Substitutions in an antibody Fv directed at a HicA family toxin

The starting design was an antibody Fv that sat against a helix, a neighbouring strand and nearby loops of its target, a type II toxin-antitoxin system HicA family toxin from Pseudomonadota. All structures and changes in binding described here came from computation, not measurement.

Target sequence: MRYYLSTGKQDKNITAMRNNPRDWRIEQLESVAAHAGLKVRKNGGSLVVIQRDGCPLEVCVPARKPIKAVYVLQLLALIDWSPD

Starting design: VH: EVQLQESGPSLVKPSQTLSLTCSVTGDSISSGIWSWIRKFPGNKLEYMGYIDDDDDTDYHPSLKSRISITRDTSKNQYYLQLNSVTTEDTATYYCARYPLYYWGQGTSVTVSS VL: DIVLTQSPATLSVTPGDSVSLSCRASQSISGWLHWYQQKSHESPRLLIKYASTLMSGIPSRFSGSGSGTDFTLSINSVETEDFGMYFCQQGKNVLLTFGGGTKLEIK

Predicted starting complex, target first:
Amino acid sequence: MRYYLSTGKQDKNITAMRNNPRDWRIEQLESVAAHAGLKVRKNGGSLVVIQRDGCPLEVCVPARKPIKAVYVLQLLALIDWSPD
Amino acid sequence: EVQLQESGPSLVKPSQTLSLTCSVTGDSISSGIWSWIRKFPGNKLEYMGYIDDDDDTDYHPSLKSRISITRDTSKNQYYLQLNSVTTEDTATYYCARYPLYYWGQGTSVTVSS
Amino acid sequence: DIVLTQSPATLSVTPGDSVSLSCRASQSISGWLHWYQQKSHESPRLLIKYASTLMSGIPSRFSGSGSGTDFTLSINSVETEDFGMYFCQQGKNVLLTFGGGTKLEIK
Repeated sequence: MRYYLSTGKQDKNITAMRNNPRDWRIEQLESVAAHAGLKVRKNGGSLVVIQRDGCPLEVCVPARKPIKAVYVLQLLALIDWSPD
Repeated sequence: EVQLQESGPSLVKPSQTLSLTCSVTGDSISSGIWSWIRKFPGNKLEYMGYIDDDDDTDYHPSLKSRISITRDTSKNQYYLQLNSVTTEDTATYYCARYPLYYWGQGTSVTVSS
Repeated sequence: DIVLTQSPATLSVTPGDSVSLSCRASQSISGWLHWYQQKSHESPRLLIKYASTLMSGIPSRFSGSGSGTDFTLSINSVETEDFGMYFCQQGKNVLLTFGGGTKLEIK
């Protein structure tokens, strides 16, 4: 299990995800989510749930390899969300 | 600004294969998720499936046995192939980029003898 | 397989009326619900993303609400350019689905 990466690393990962949402691993999505202050939980080990307080969006990522690009784009939507 | 344009035949006979092309300008299809959607007579929309930048695809379950979505990044185009068409495949076909902010103008396809 | 049910199928109104269109999901889609308008001979136009976020350039008389399974598109004081088809679309699953549509027409 990797320890928390520096702020600069996760900001670079977010930029890279915007440019190419493929070939990311679930551990990388979890690290980016934690960096962005999102809540991450695992229900039963096969599904990772990512949520932001006050946001109606919830990202549910199956623990399959590779991570489908659509889930990376959903994570970015959650990171970019702001209240009206 | 991303622009998408569908092209292909407007008339296809039953049992034949429908082949459509989406030409993309203003962005590269080497990244992103690229979709096909169709609208039936009566204004029902159906998401047919997508291809992503890793050539991974997922298709509507009712189409999975006869649909193929492929791409050619050197031409900045992606394609729909629908085998064994019937009159129930008569529709307007759209290409669009996920999350469906950008749609082509659509191409009308009639399946008729 | 997430089914979206829109009601009513047709809504006949006079310009100036305020209306609400319903979209119900067969299972929770949290806030992954989008609303589209489609006028005759045009491609669908995205009005609202994430249940309630109004897209740039869309008039403020449009608004969206709901989360989970029940969603509403509201139009305050319908204008003549608002007549046409309205579709909801879920974006929770990898394979997207659309509602059956509501036709907004002049009374």

Binder residues are marked HC (heavy chain) or LC (light chain) and numbered sequentially along each chain, not by an antibody scheme.

At the centre of the interface, HC Ile33, HC Tyr98 and LC Val94 gathered around target Val70 and its nonpolar neighbours on the helix. LC Trp32 spanned the gap between target residues Leu57 to Val59 and the helical Gln74 and Ala77. To one side, the aspartate-rich CDR-H2 loop faced target Arg22, Asp23 and Lys68. Each subsequent design was made from, and compared with, the best design so far, termed the incumbent.

Design 1. For HC D56Y, the prediction was that binding deteriorated. HC Asp56, in CDR-H2, had formed a salt bridge with target Lys68, whereas the tyrosine design could not be placed reliably on the target. Exchanging a complementary charge for a bulky ring may have been responsible, but there were no dependable new contacts to support that reading. The starting design remained the incumbent.

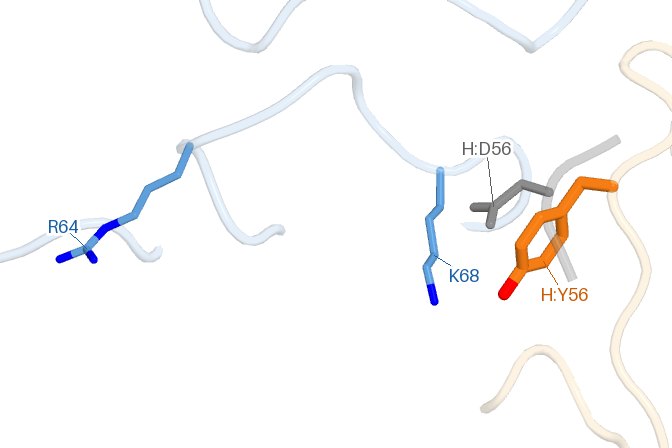
HC D56Y is shown with the old side chain in gray, the new one in orange, and target Arg64 and Lys68 in blue. Only one of the repeated predictions is pictured each time, with dashes for its possible hydrogen bonds; the text counts only contacts that most of the models share.

Design 2. In the model, LC G91D appeared to leave the Fv no better or worse at binding. This CDR-L3 position hydrogen-bonded to target Gln74 through its backbone, which aspartate could do as well as glycine. The carboxylate found no partner, and a new contact between LC Lys92 and target Cys60 brought no evident benefit. Glycine was retained.

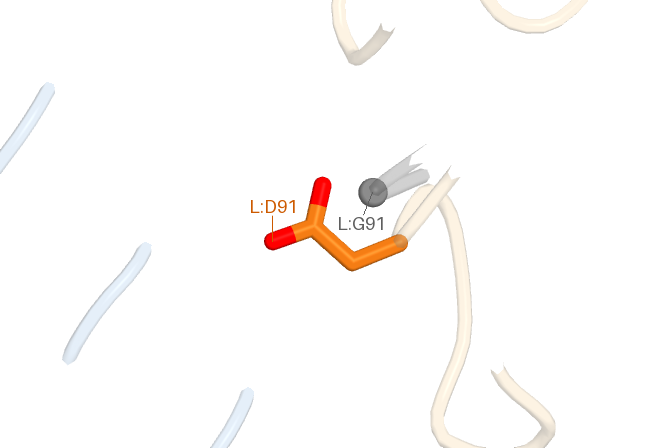
LC G91D is shown with no target residue near enough to be drawn.

Design 3. HC D58Y yielded a design predicted to bind much as the incumbent did. The CDR-H2 aspartate gave up its salt bridge to target Lys68, and the tyrosine made no lasting contact. Elsewhere, HC Tyr50 met target Val70, HC Asp53 paired with target Arg22, and LC Ser30 settled against target Glu58. These gains may have offset the loss. The substitution was not kept.

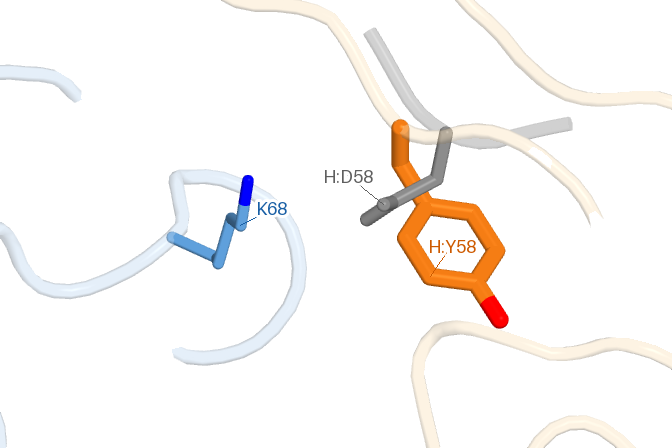
HC D58Y is shown beside target Lys68.

Design 4. Relative to the incumbent, LC K92R was likely neutral for modelled binding. The CDR-L3 backbone kept its hydrogen bond to target Gln74, and the arginine added a salt bridge to target Glu58. Surface ion pairs often barely repay the cost of displacing water from their charges, which may have applied here. Lysine stayed in place.

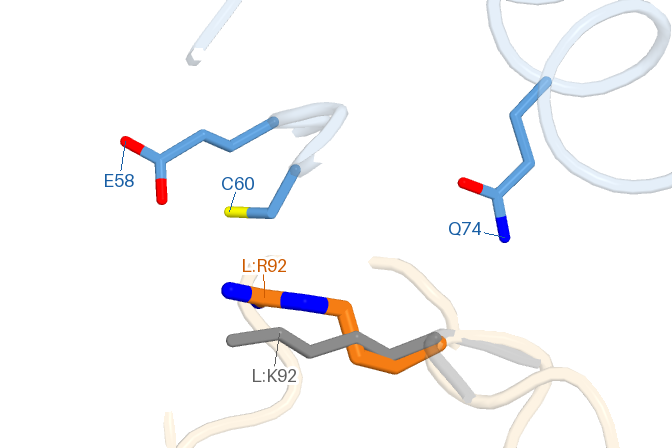
LC K92R is shown with target Glu58, Cys60 and Gln74.

Design 5. The model suggested that HC D53P left affinity higher than before. The CDR-H2 aspartate had rested against target Arg22 alone, while proline also lay against target Pro21 and Ala69. HC Ser31 gained contact with target Asn20, although HC Asp54 lost its packing against target Arg22. The nonpolar ring probably suited this patch better than a carboxylate, and may also have stiffened the loop. This design became the incumbent.

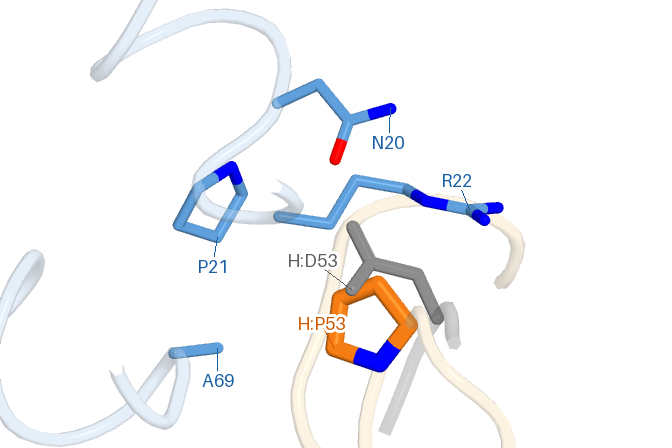
HC D53P is shown among target Asn20, Pro21, Arg22 and Ala69.

Design 6. With LC T53K, computed affinity was higher than the incumbent's. The CDR-L2 threonine had made no consistent contact. The longer lysine reached the target's C-terminal tail, lying along Trp81 and Asp84, hydrogen-bonding to the Ser82 backbone and forming a salt bridge with Asp84. The gain plausibly arose because lysine offered both a hydrocarbon stem for the aromatic ring and a positive tip for the acidic end. The substitution was carried forward alongside HC D53P.

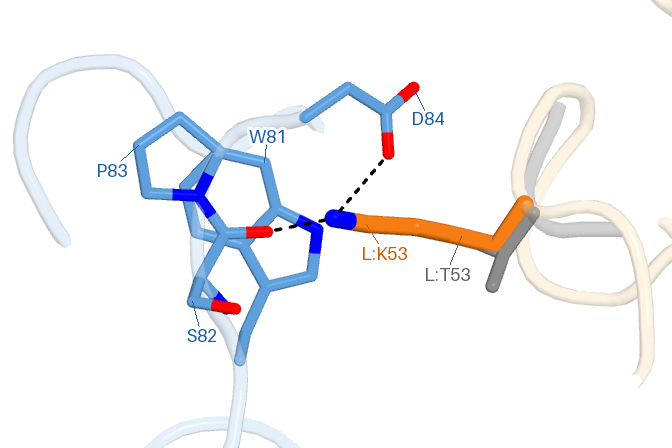
LC T53K is shown with target Trp81, Ser82, Pro83 and Asp84.

Design 7. For LC V94E, the upshot was that predicted binding held steady. In the incumbent, this CDR-L3 valine touched target Val70 and Tyr71. Glutamate formed a salt bridge with target Arg64, lay against Lys68 and Tyr71, and hydrogen-bonded to the latter. However, it no longer touched target Val70, while HC Ser31 lost its packing with target Asn20 and LC Lys53 with target Trp81. Polar gains seemed to cancel against packing losses, and valine was retained.

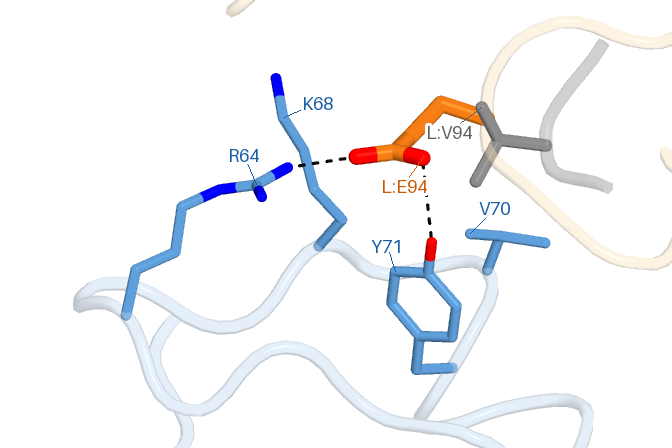
LC V94E is shown with target Arg64, Lys68, Val70 and Tyr71.

Design 8. As modelled, LC S52V appeared neither to strengthen nor to weaken binding. The CDR-L2 serine had no stable contact with the target, and valine only grazed target Trp81. The adjacent LC Lys53 meanwhile lost its salt bridge to target Asp84, which suggested that the lysine's value did not rest on that bridge alone. The incumbent was unchanged.

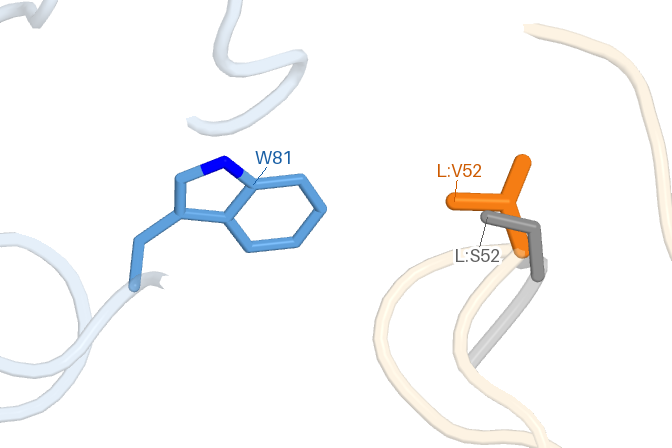
LC S52V is shown near target Trp81.

Design 9. LC W32Y was predicted to make the Fv bind far worse. The CDR-L1 tryptophan had lain against target Leu57, Glu58, Gln74 and Ala77. Tyrosine preserved the contacts with target Leu57 and Glu58, including a hydrogen bond to the Glu58 backbone, but lost those with Gln74 and Ala77. The smaller ring apparently could not fill the space between strand and helix as the indole had. Tryptophan was kept.

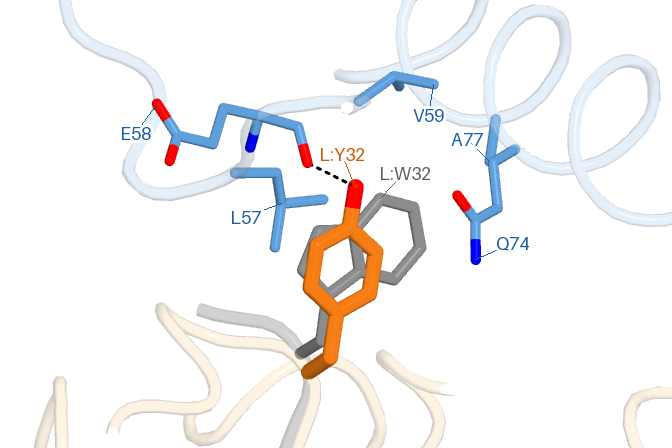
LC W32Y is shown with target Leu57, Glu58, Val59, Gln74 and Ala77.

Design 10. Compared with the incumbent, LC K53Y was likely detrimental to computed binding. Tyrosine merely brushed target Ser82 and Asp84, giving up the lysine's packing, hydrogen bond and salt bridge along the tail. LC Ser30 also lost its hydrogen bond to the backbone of target Pro56. Together with the earlier threonine, this suggested that the site rewarded a flexible, positively charged side chain more than bulk. Lysine remained.

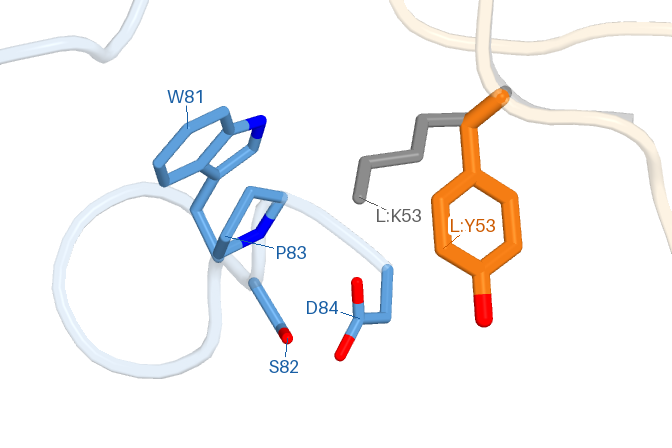
LC K53Y is shown beside target Trp81, Ser82, Pro83 and Asp84.

Design 11. The model indicated that HC D54N raised affinity. The CDR-H2 aspartate had formed a salt bridge with target Arg22, but at the price of sitting near the negative charge of target Asp23. Asparagine, similar in size but neutral, rested against Arg22 and hydrogen-bonded to Asp23. Turning a repulsion into a hydrogen bond apparently outweighed the lost bridge. The substitution joined HC D53P and LC T53K in the incumbent.

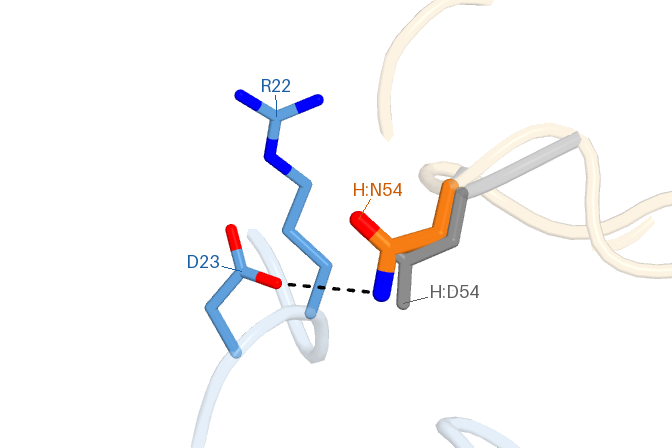
HC D54N is shown with target Arg22 and Asp23.

Design 12. With LC G31A, predicted affinity was similar to the incumbent's. This CDR-L1 position kept its main-chain hydrogen bond with the backbone of target Pro56, and alanine added packing against that proline. In exchange, LC Ser30 lost its own hydrogen bond to target Pro56, and HC Tyr50 parted from target Val70. The changes seemed to balance, and glycine was retained.

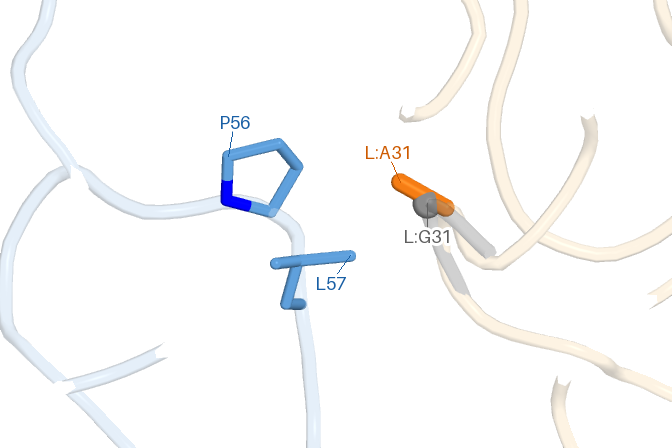
LC G31A is shown next to target Pro56 and Leu57.

Design 13. For HC D58E, the computed result was that binding held steady. Glutamate reproduced the aspartate's salt bridge to target Lys68, presumably because the flexible lysine could accommodate an acid of either length. An added contact between LC Trp32 and target Val59 made no evident difference. The substitution was not adopted.

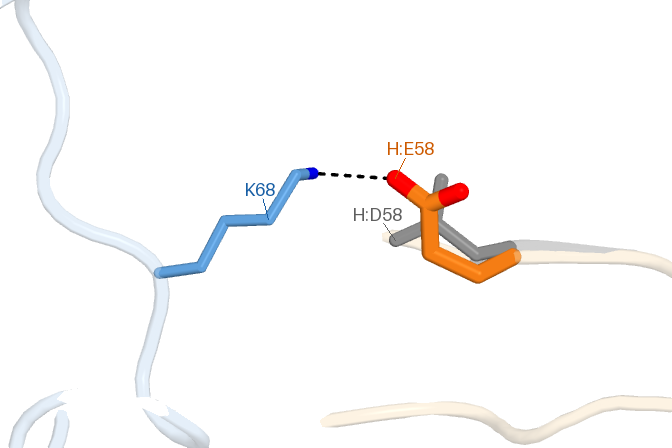
HC D58E is shown with target Lys68.

Design 14. In the model, HC D52E appeared to leave binding about where it was. The CDR-H2 aspartate had scarcely reached target Ala69. The longer glutamate lay against target Arg22 and Ala69, forming a salt bridge with the former and a hydrogen bond to the backbone of the latter. Those gains were possibly offset nearby: HC Ser31 and HC Tyr50 lost their packing with target Asn20 and Val70, respectively, and the HC Pro53 backbone lost its hydrogen bond to target Arg22. Aspartate stayed.

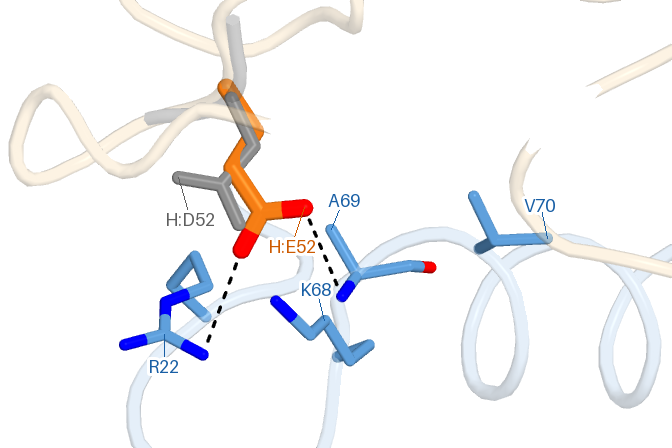
HC D52E is shown with target Arg22, Lys68, Ala69 and Val70.

Design 15. HC N54R gave a design expected to bind much like the incumbent. Arginine maintained contact with target Arg22, extended to target Pro66, and replaced the hydrogen bond to target Asp23 with a salt bridge. Since neutral and positive residues fared alike, the main benefit at this position probably came from removing the negative charge. Asparagine was retained.

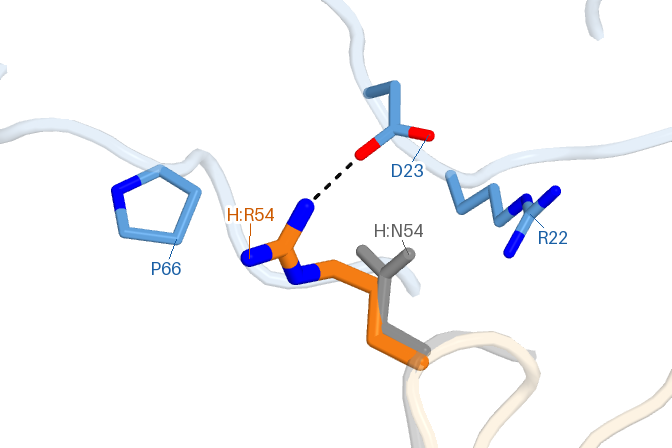
HC N54R is shown with target Arg22, Asp23 and Pro66.

The best design overall was Design 11, which combined HC D53P, HC D54N and LC T53K. It was predicted to bind far better than the starting design, and its interface was modelled with confidence.

Final design: VH: EVQLQESGPSLVKPSQTLSLTCSVTGDSISSGIWSWIRKFPGNKLEYMGYIDPNDDTDYHPSLKSRISITRDTSKNQYYLQLNSVTTEDTATYYCARYPLYYWGQGTSVTVSS VL: DIVLTQSPATLSVTPGDSVSLSCRASQSISGWLHWYQQKSHESPRLLIKYASKLMSGIPSRFSGSGSGTDFTLSINSVETEDFGMYFCQQGKNVLLTFGGGTKLEIK

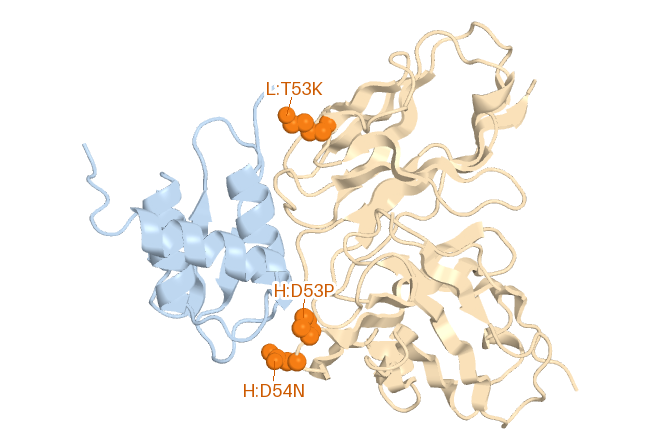
The final complex is shown with the target in pale blue, the binder in pale orange, and the side chains that differ from the start as orange spheres.

For this target, the predictions favoured tryptophan at LC 32, spanning from target Leu57 and Glu58 to Gln74 and Ala77. Around it, the best design covered the nonpolar face of the helix with HC Ile33, HC Tyr50, HC Tyr98 and LC Val94, although only the last of these was varied. Hydrogen bonds involving backbone atoms tied CDR-L1 to target Pro56 and Glu58, and CDR-L3 to target Gln74. The predicted gains came at the edges: proline at HC 53 against target Pro21 and Arg22, a neutral or positive hydrogen-bond donor at HC 54 facing target Asp23, and lysine at LC 53 reaching the C-terminal tail.

The predictions argued against a smaller ring at LC 32, an acid at HC 54, and tyrosine at either LC 53 or HC 56. They gave little reward for extra salt bridges as such, so a new contact was best judged together with whatever it displaced.